Substitutions in a minibinder against a PTS EIIB type-3 domain-containing protein

The target is a PTS EIIB type-3 domain-containing protein from Bacilli.

Target sequence: MKVLLACGGGMSSSILAENLVAEAKKNGDEDFYMEATGTEAVGLKMQQEDWDALLLAPQVSFRKAHLQKEADAKGIPLIPIEGVLYTPMGIPDLYRLVKESVGK

Starting binder sequence: SVMRRIHNIVKNNLSRMKKFAKKAKKEGELQLAEVVENLVDFAEFAEEGGKPTEKEFKNMGDFIRVMGFTLEEIEEKLKKALQ

Computed backbone of the complex, before any changes:
């Protein structure tokens, strides 16, 4: 499963990505791949590679309408991350939400 | 609300807030720098005609807390930077 995170480009996105990859490994999903990118680069990333889902960090949620169009054009889910899930404690629930949204 | 006051402070002082974020980053205050950078982006969205919803204000507040601050701490830091 390959997941793109739209974010503000800071350290918080890298930490979230590391924690979510570790959670996937705990669940036997060894092929789980995740990458974080700035909202302005999502279009290019979607052209260059195929993704199973687009995640939206809470601090860039105001860009949802634009990013929904990018996800729709590729036929993948857009998954807004609520603040409670954007934490180490929320990671197991976030992984479950992503897996359910992708259907894998 | 405190989040709306923060938003107005940043929106009314964009240039100085950008400088504050750069200073915080240079001084190694990386979480504070990230918070202010995202507050600037949010304010620029509004200045360009965007209409932030109540949920988007909540989401920004949640992000501030995830980064380890209270809203009141951020408001005070922004005001102090403008003195």
């Amino acid at each position: 499963m390959k997941v793109l995170l739209a974010c503000g480009g800071g350290m918080s996105s890298s930490i979230l990505a590391e924690n979510l990859v570790a959670e996937a490994k705990k669940n036997g999903d060894e092929d789980f791949y995740m990458e974080a990118t700035g909202t302005e680069a999502v279009g290019l990333k979607m052209q260059q590679e195929d993704w199973d889902a687009l995640l939206l960090a809470p601090q860039v949620s105001f860009r949802k309408a634009h990013l929904q169009k990018e996800a729709d054009a590729k036929g993948i889910p857009l998954i807004p991350i609520e603040g409670v899930l954007y934490t180490p404690m929320g990671i197991p629930d976030l992984y479950r939400l992503v897996k359910e949204s992708v259907g894998k | 609300s405190v989040m709306r006051r923060i938003h107005n402070i940043v929106k009314n002082n964009l240039s100085r807030m950008k400088k504050f974020a750069k200073k915080a980053k240079k001084e190694g205050e990386l979480q504070l720098a990230e918070v202010v950078e995202n507050l600037v982006d949010f304010a620029e969205f509004a200045e360009e005609g965007g209409k932030p919803t109540e949920k988007e204000f909540k989401n920004m507040g949640d992000f501030i807390r995830v980064m380890g601050f209270t809203l009141e701490e951020i408001e005070e830091k922004l005001k102090k930077a403008l003195q």

All structures and outcomes described here are computed, and none has been confirmed by experiment.

(1) The first variant makes F63->Q in the starting binder, which is the template until a better design replaces it. F63, in binder helix 4, rests against target Q59 and Y86. The predicted bond with the target is weaker than in the template. Q63 hydrogen-bonds to target Q59 and touches P58 but leaves Y86, and binder K55 loses its salt bridge to target E82. The new hydrogen bond apparently cannot replace a broad aromatic surface.

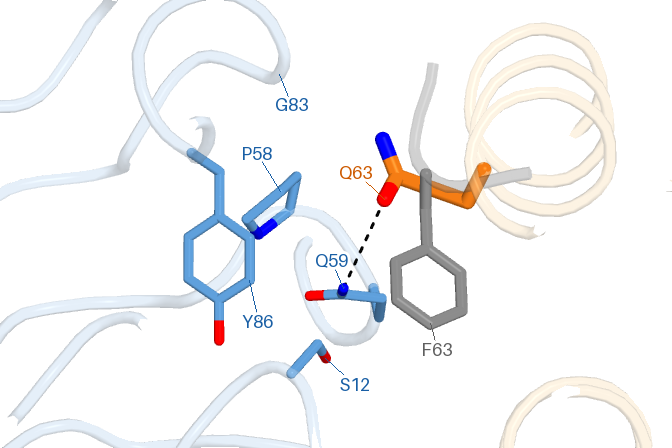
F63->Q near target P58, Q59 and Y86, with the old side chain in gray, the new one in orange and target residues in blue. Dashes in these pictures mark polar contacts in a single prediction; only those that persist from model to model count as bonds in the text.

(2) E56->D shortens a helix 4 side chain that lies against target F62. The result for predicted binding is a gain, and this variant becomes the template. D56 keeps that contact and adds hydrogen bonds to target S61 and the backbone of F62. The shorter side chain probably holds its carboxylate at a better distance from these partners.

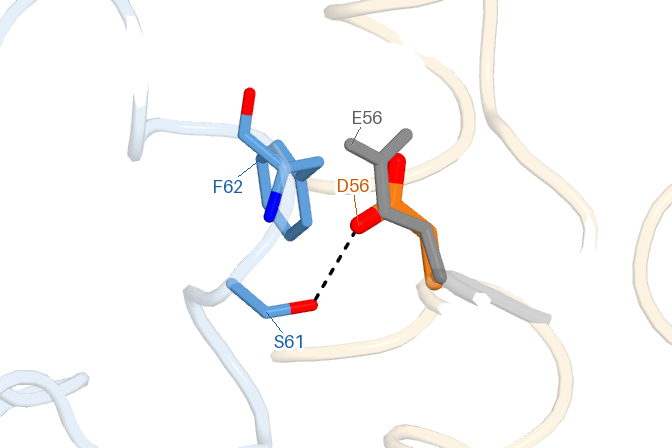
E56->D beside target S61 and F62.

(3) R5->E + F45->Y alters a helix 1 residue with no lasting target contact and a helix 3 ring that meets target F62. With both in place, predicted affinity roughly holds, and the template is kept. E5 makes no lasting contact either, while Y45 touches target F62 and R63. The added hydroxyl seems tolerated but of little use.

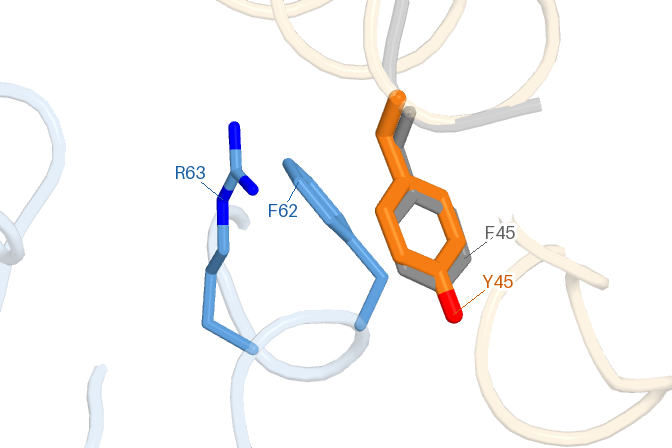
F45->Y beside target F62 and R63.

(4) F42->M + F63->Y changes two rings, F42 in helix 3 against target F62, and F63 against target Q59 and Y86. This binder is predicted to stick better than the template and replaces it. M42 still meets target F62, and Y63 keeps Q59 but not Y86. The gain comes although binder K55 and D62 lose their contacts with target E82 and G83, respectively. The contacts do not explain it, and this variant alone cannot assign the credit.

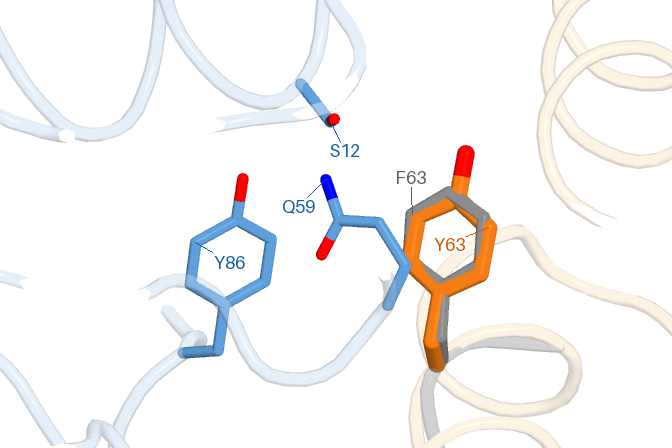
F63->Y among target S12, Q59 and Y86.

(5) The next variant is D41->E + D62->S + M67->Q. D41, in helix 3, touches target F62 and forms a salt bridge with R63, while D62 and M67, in helix 4, only graze target G83 and S12, respectively. The modelled bond is weaker than in the template, which stands. S62 and Q67 remain marginal, E41 scarcely reaches target F62 and R63, and binder E48 takes up the salt bridge. Looser packing at position 41 may contribute, but the three effects cannot be separated.

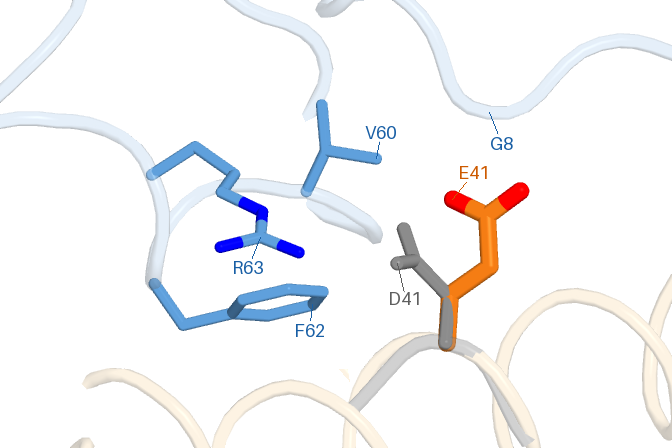
D41->E among target G8, V60, F62 and R63.

(6) M67->E puts a charge on the side chain that brushes target S12. Predicted binding shows a loss relative to the template, and the substitution is dropped. E67 hydrogen-bonds to target S12, and binder D62 regains contact with target G83. Stripping water from the new carboxylate may cost more than the hydrogen bond returns.

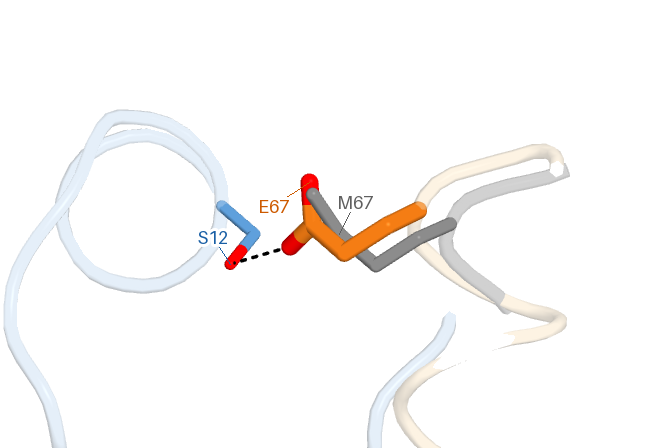
M67->E beside target S12.

(7) V66->I enlarges a helix 4 residue that only just reaches target G83, Y86 and T87. Computed affinity stays about level, so the template is unchanged. I66 fits against all three residues, and the salt bridge from binder K55 to target E82 returns. These extra contacts appear to be worth little here.

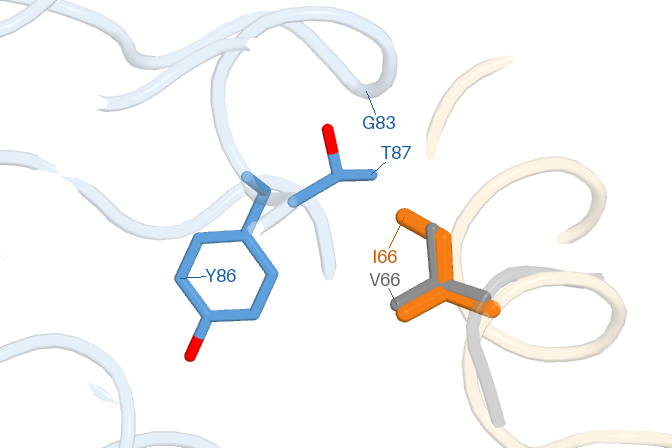
V66->I beside target G83, Y86 and T87.

(8) D41->L + M60->F + V66->I replaces the aspartate that meets target F62 and R63, a helix 4 methionine lying on target Q59, and the valine skimming target G83, Y86 and T87. This binder is expected to stick better than the template, and all three substitutions are carried forward. L41 settles against target G8, F60 against Q59, and I66 against Y86 and T87. Binder E48 and K55 form salt bridges with target R63 and E82, respectively. Since V66->I alone changed little, added nonpolar surface at position 41, 60 or both is the likelier cause.

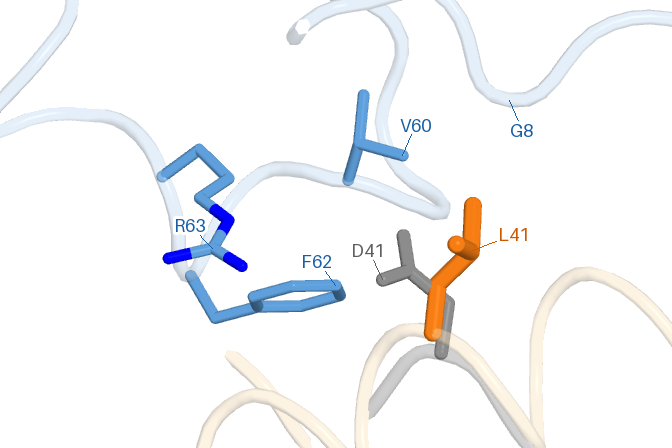
D41->L among target G8, V60, F62 and R63.

(9) N38->Y places a large ring in helix 3, where asparagine touches target Q59. The predicted bond is far weaker than in the template, which is retained. Y38 contacts target G8, Q59 and V60 and hydrogen-bonds to Q59 and the backbone of G8 and G9, but binder L41 loses target G8. Despite its new contacts, the ring probably crowds the target's glycine loop.

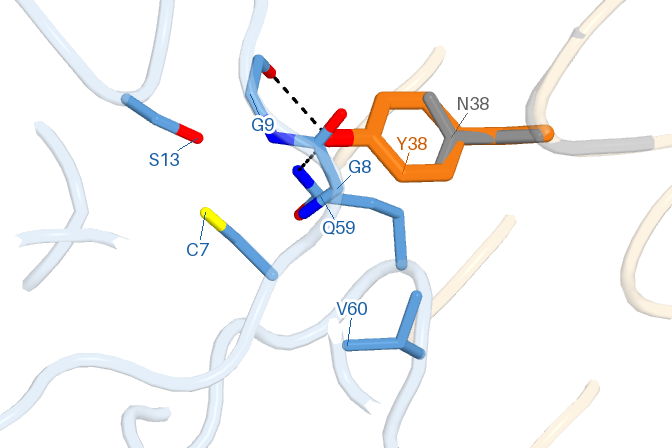
N38->Y among target G8, G9, Q59 and V60.

(10) N59->E alters a helix 4 residue that touches target P58 and S61 and hydrogen-bonds to the latter. The computed result is a loss of binding, so N59 stays. E59 keeps the packing but exchanges that hydrogen bond for one to the backbone of target G83. It also lies near target E82, whose salt bridge with binder K55 disappears. Repulsion between the two carboxylates is a plausible cause.

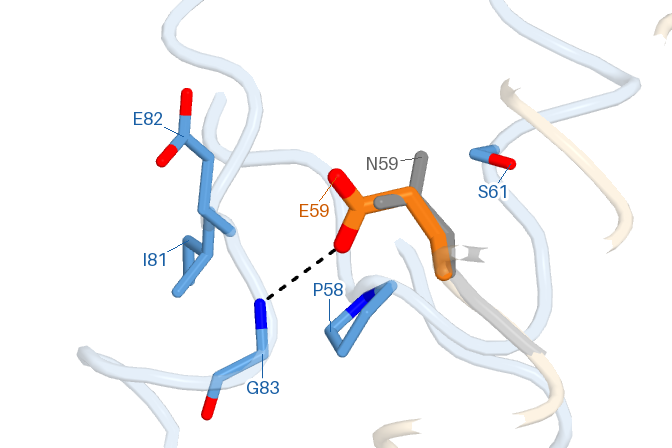
N59->E among target P58, S61, E82 and G83.

(11) L41->E puts an acid in place of the leucine resting on target G8. Predicted affinity falls sharply, and the template keeps L41. E41 leaves target G8 and makes only glancing contact with F62 and R63. The position seems to reward nonpolar packing over negative charge, even with an arginine nearby.

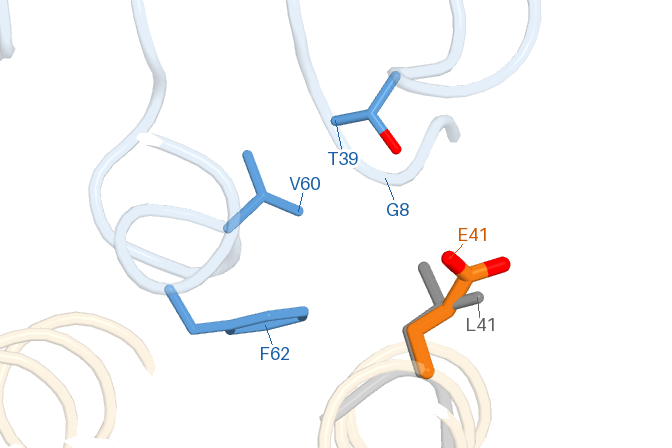
L41->E among target G8, T39, V60 and F62.

(12) N38->S + D56->L changes the asparagine against target Q59 and the aspartate hydrogen-bonded to target S61 and F62. This binder is predicted to stick far worse than the template and is set aside. Both new residues touch the same partners, but L56 loses the hydrogen bonds. Binder L41 shifts from target G8 to F62, and binder F45 and N59 lose target R63 and P58, respectively. The missing hydrogen bonds are a likely cost, although the serine may share the blame.

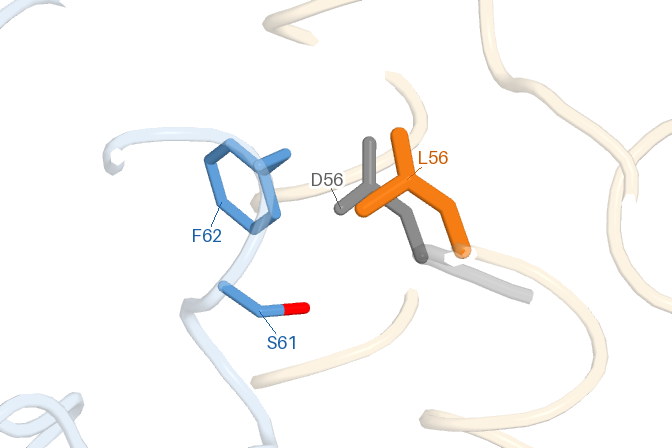
D56->L beside target S61 and F62.

(13) N38->F + K55->N + D56->S replaces the asparagine on target Q59, the helix 4 lysine paired with target E82, and the aspartate bonded to target S61 and F62. The modelled bond is much weaker than in the template, and none is kept. F38 presses on target G8, Q59 and V60, while binder L41 loses G8. N55 has no stable partner, and S56 merely touches target F62. Crowding like that inferred for N38->Y may compound the lost polar contacts, though no single cause is isolated.

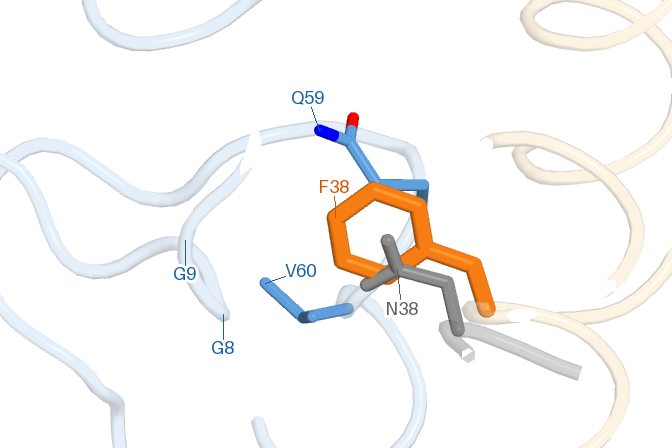
N38->F among target G8, G9, Q59 and V60.

(14) D56->N removes the charge, while preserving the shape, of the residue bonded to target S61 and F62. Predicted binding is near parity with the template, which keeps D56. N56 still hydrogen-bonds to target S61 and touches F62, though the backbone bond is gone. A short polar side chain that reaches target S61 therefore seems more important than the charge.

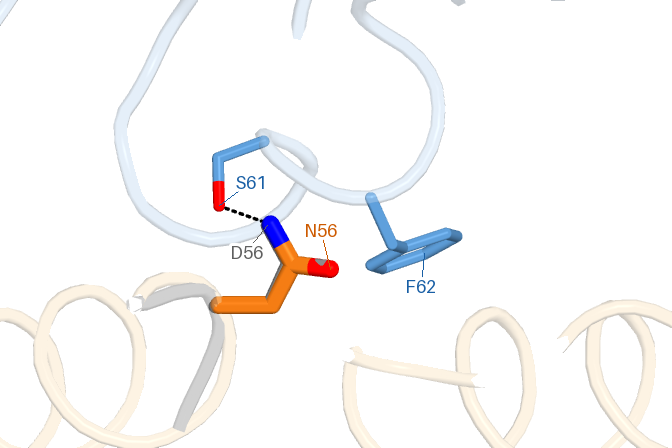
D56->N beside target S61 and F62.

(15) M42->F restores the starting residue where methionine lies against target F62. Expected affinity is essentially unchanged, and M42 stays. F42 meets the same target ring, so either nonpolar side chain appears to serve. This points to F63->Y as the source of the gain in variant 4, although the template has since changed.

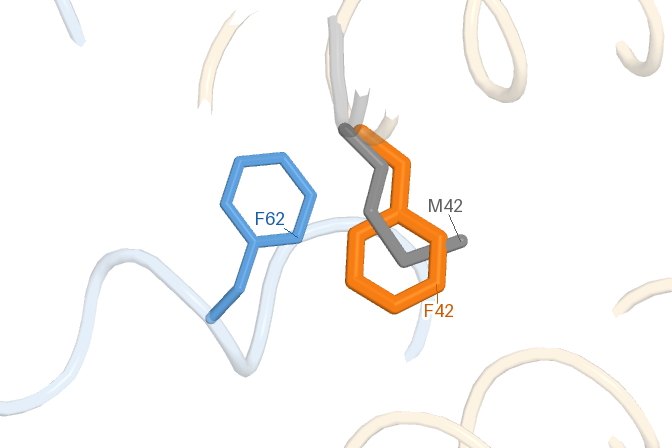
M42->F beside target F62.

(16) Y63->Q removes the ring that rests on target Q59. The resulting binder is predicted to stick far worse than the template, and Y63 is retained. Q63 touches target P58, Q59 and Y86 and hydrogen-bonds to the backbone of G83. However, binder N59, F60 and I66 lose their packing against target S61, Q59 and Y86, respectively. Together with variant 1, this suggests that an aromatic ring here helps to seat helix 4.

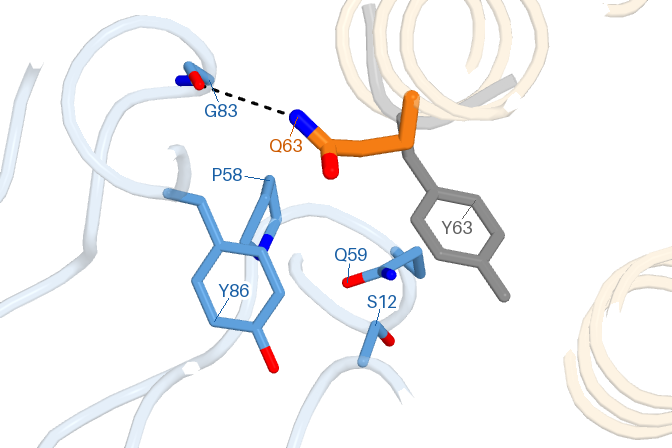
Y63->Q among target P58, Q59, G83 and Y86.

(17) E34->T shortens a helix 3 residue that lies on target G10 and hydrogen-bonds to the backbone of M11 and S12 and to the S12 side chain. Computed affinity drops steeply, and the template stands. T34 only grazes target G9 and G10, the hydrogen bonds vanish, and binder L41 loses target G8. Threonine is probably too short to replace a carboxylate held at the start of a target helix, where backbone amides commonly welcome an anion.

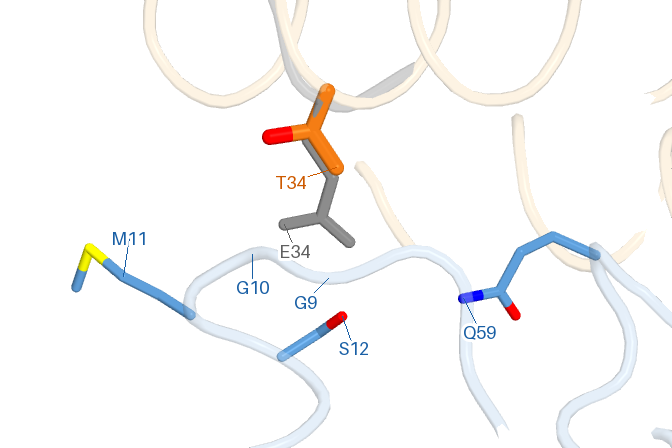
E34->T beside target G9, G10, M11 and S12.

(18) E34->R reverses the charge of the same residue, which engages target G10, M11 and S12. The predicted result is a large loss of binding, so E34 stays. R34 reaches target G10 but forms none of the hydrogen bonds, and binder L41 again leaves target G8. Length alone seems insufficient, since the arginine side chain donates hydrogen bonds where this site appears to need an acceptor.

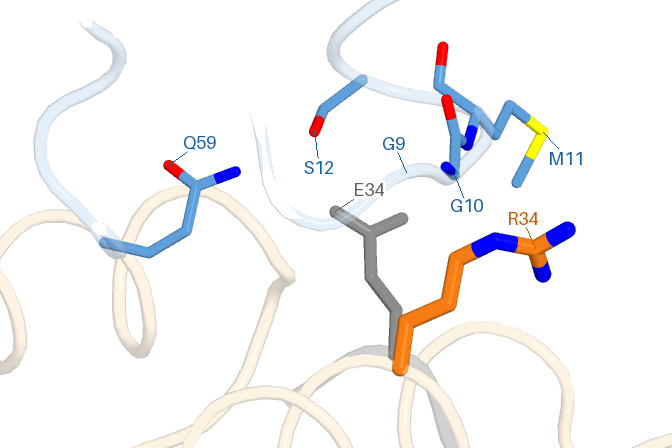
E34->R beside target G9, G10, M11 and S12.

The best design overall is variant 8, which carries D41->L + F42->M + E56->D + M60->F + F63->Y + V66->I relative to the start. It is predicted to bind far better than the starting binder, and its interface is modelled with confidence.

Final binder sequence: SVMRRIHNIVKNNLSRMKKFAKKAKKEGELQLAEVVENLVLMAEFAEEGGKPTEKDFKNFGDYIRIMGFTLEEIEEKLKKALQ

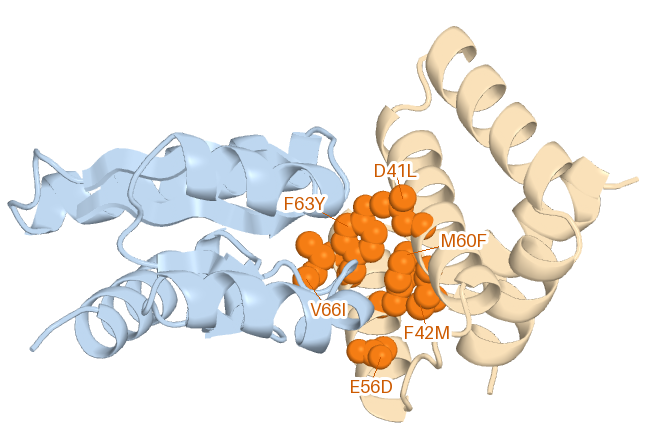
The whole final complex, with the target in pale blue, the binder in pale orange and the side chains that differ from the start as orange spheres.

The predictions favor a binder that meets this target through helices 3 and 4. In helix 3, they favor glutamate at 34 to accept hydrogen bonds from target M11 and S12, a compact asparagine at 38 beside target Q59, and leucine at 41 against target G8. In helix 4, they favor aspartate or asparagine at 56 and asparagine at 59, both bonded to target S61, and an aromatic ring at 63, probably best as tyrosine, against target Q59.

Nonpolar or aromatic residues at binder positions 42 and 45 cover target F62 with some latitude, and position 66 accepts valine or isoleucine. Binder F60 and the salt bridges from binder E48 and K55 belong to the best interface, but their separate value is untested. The predictions disfavor losing the carboxylate at 34 or the ring at 63, a bulky ring at 38, and glutamate at 41, 59 or 67, even where the substitution brings new contacts.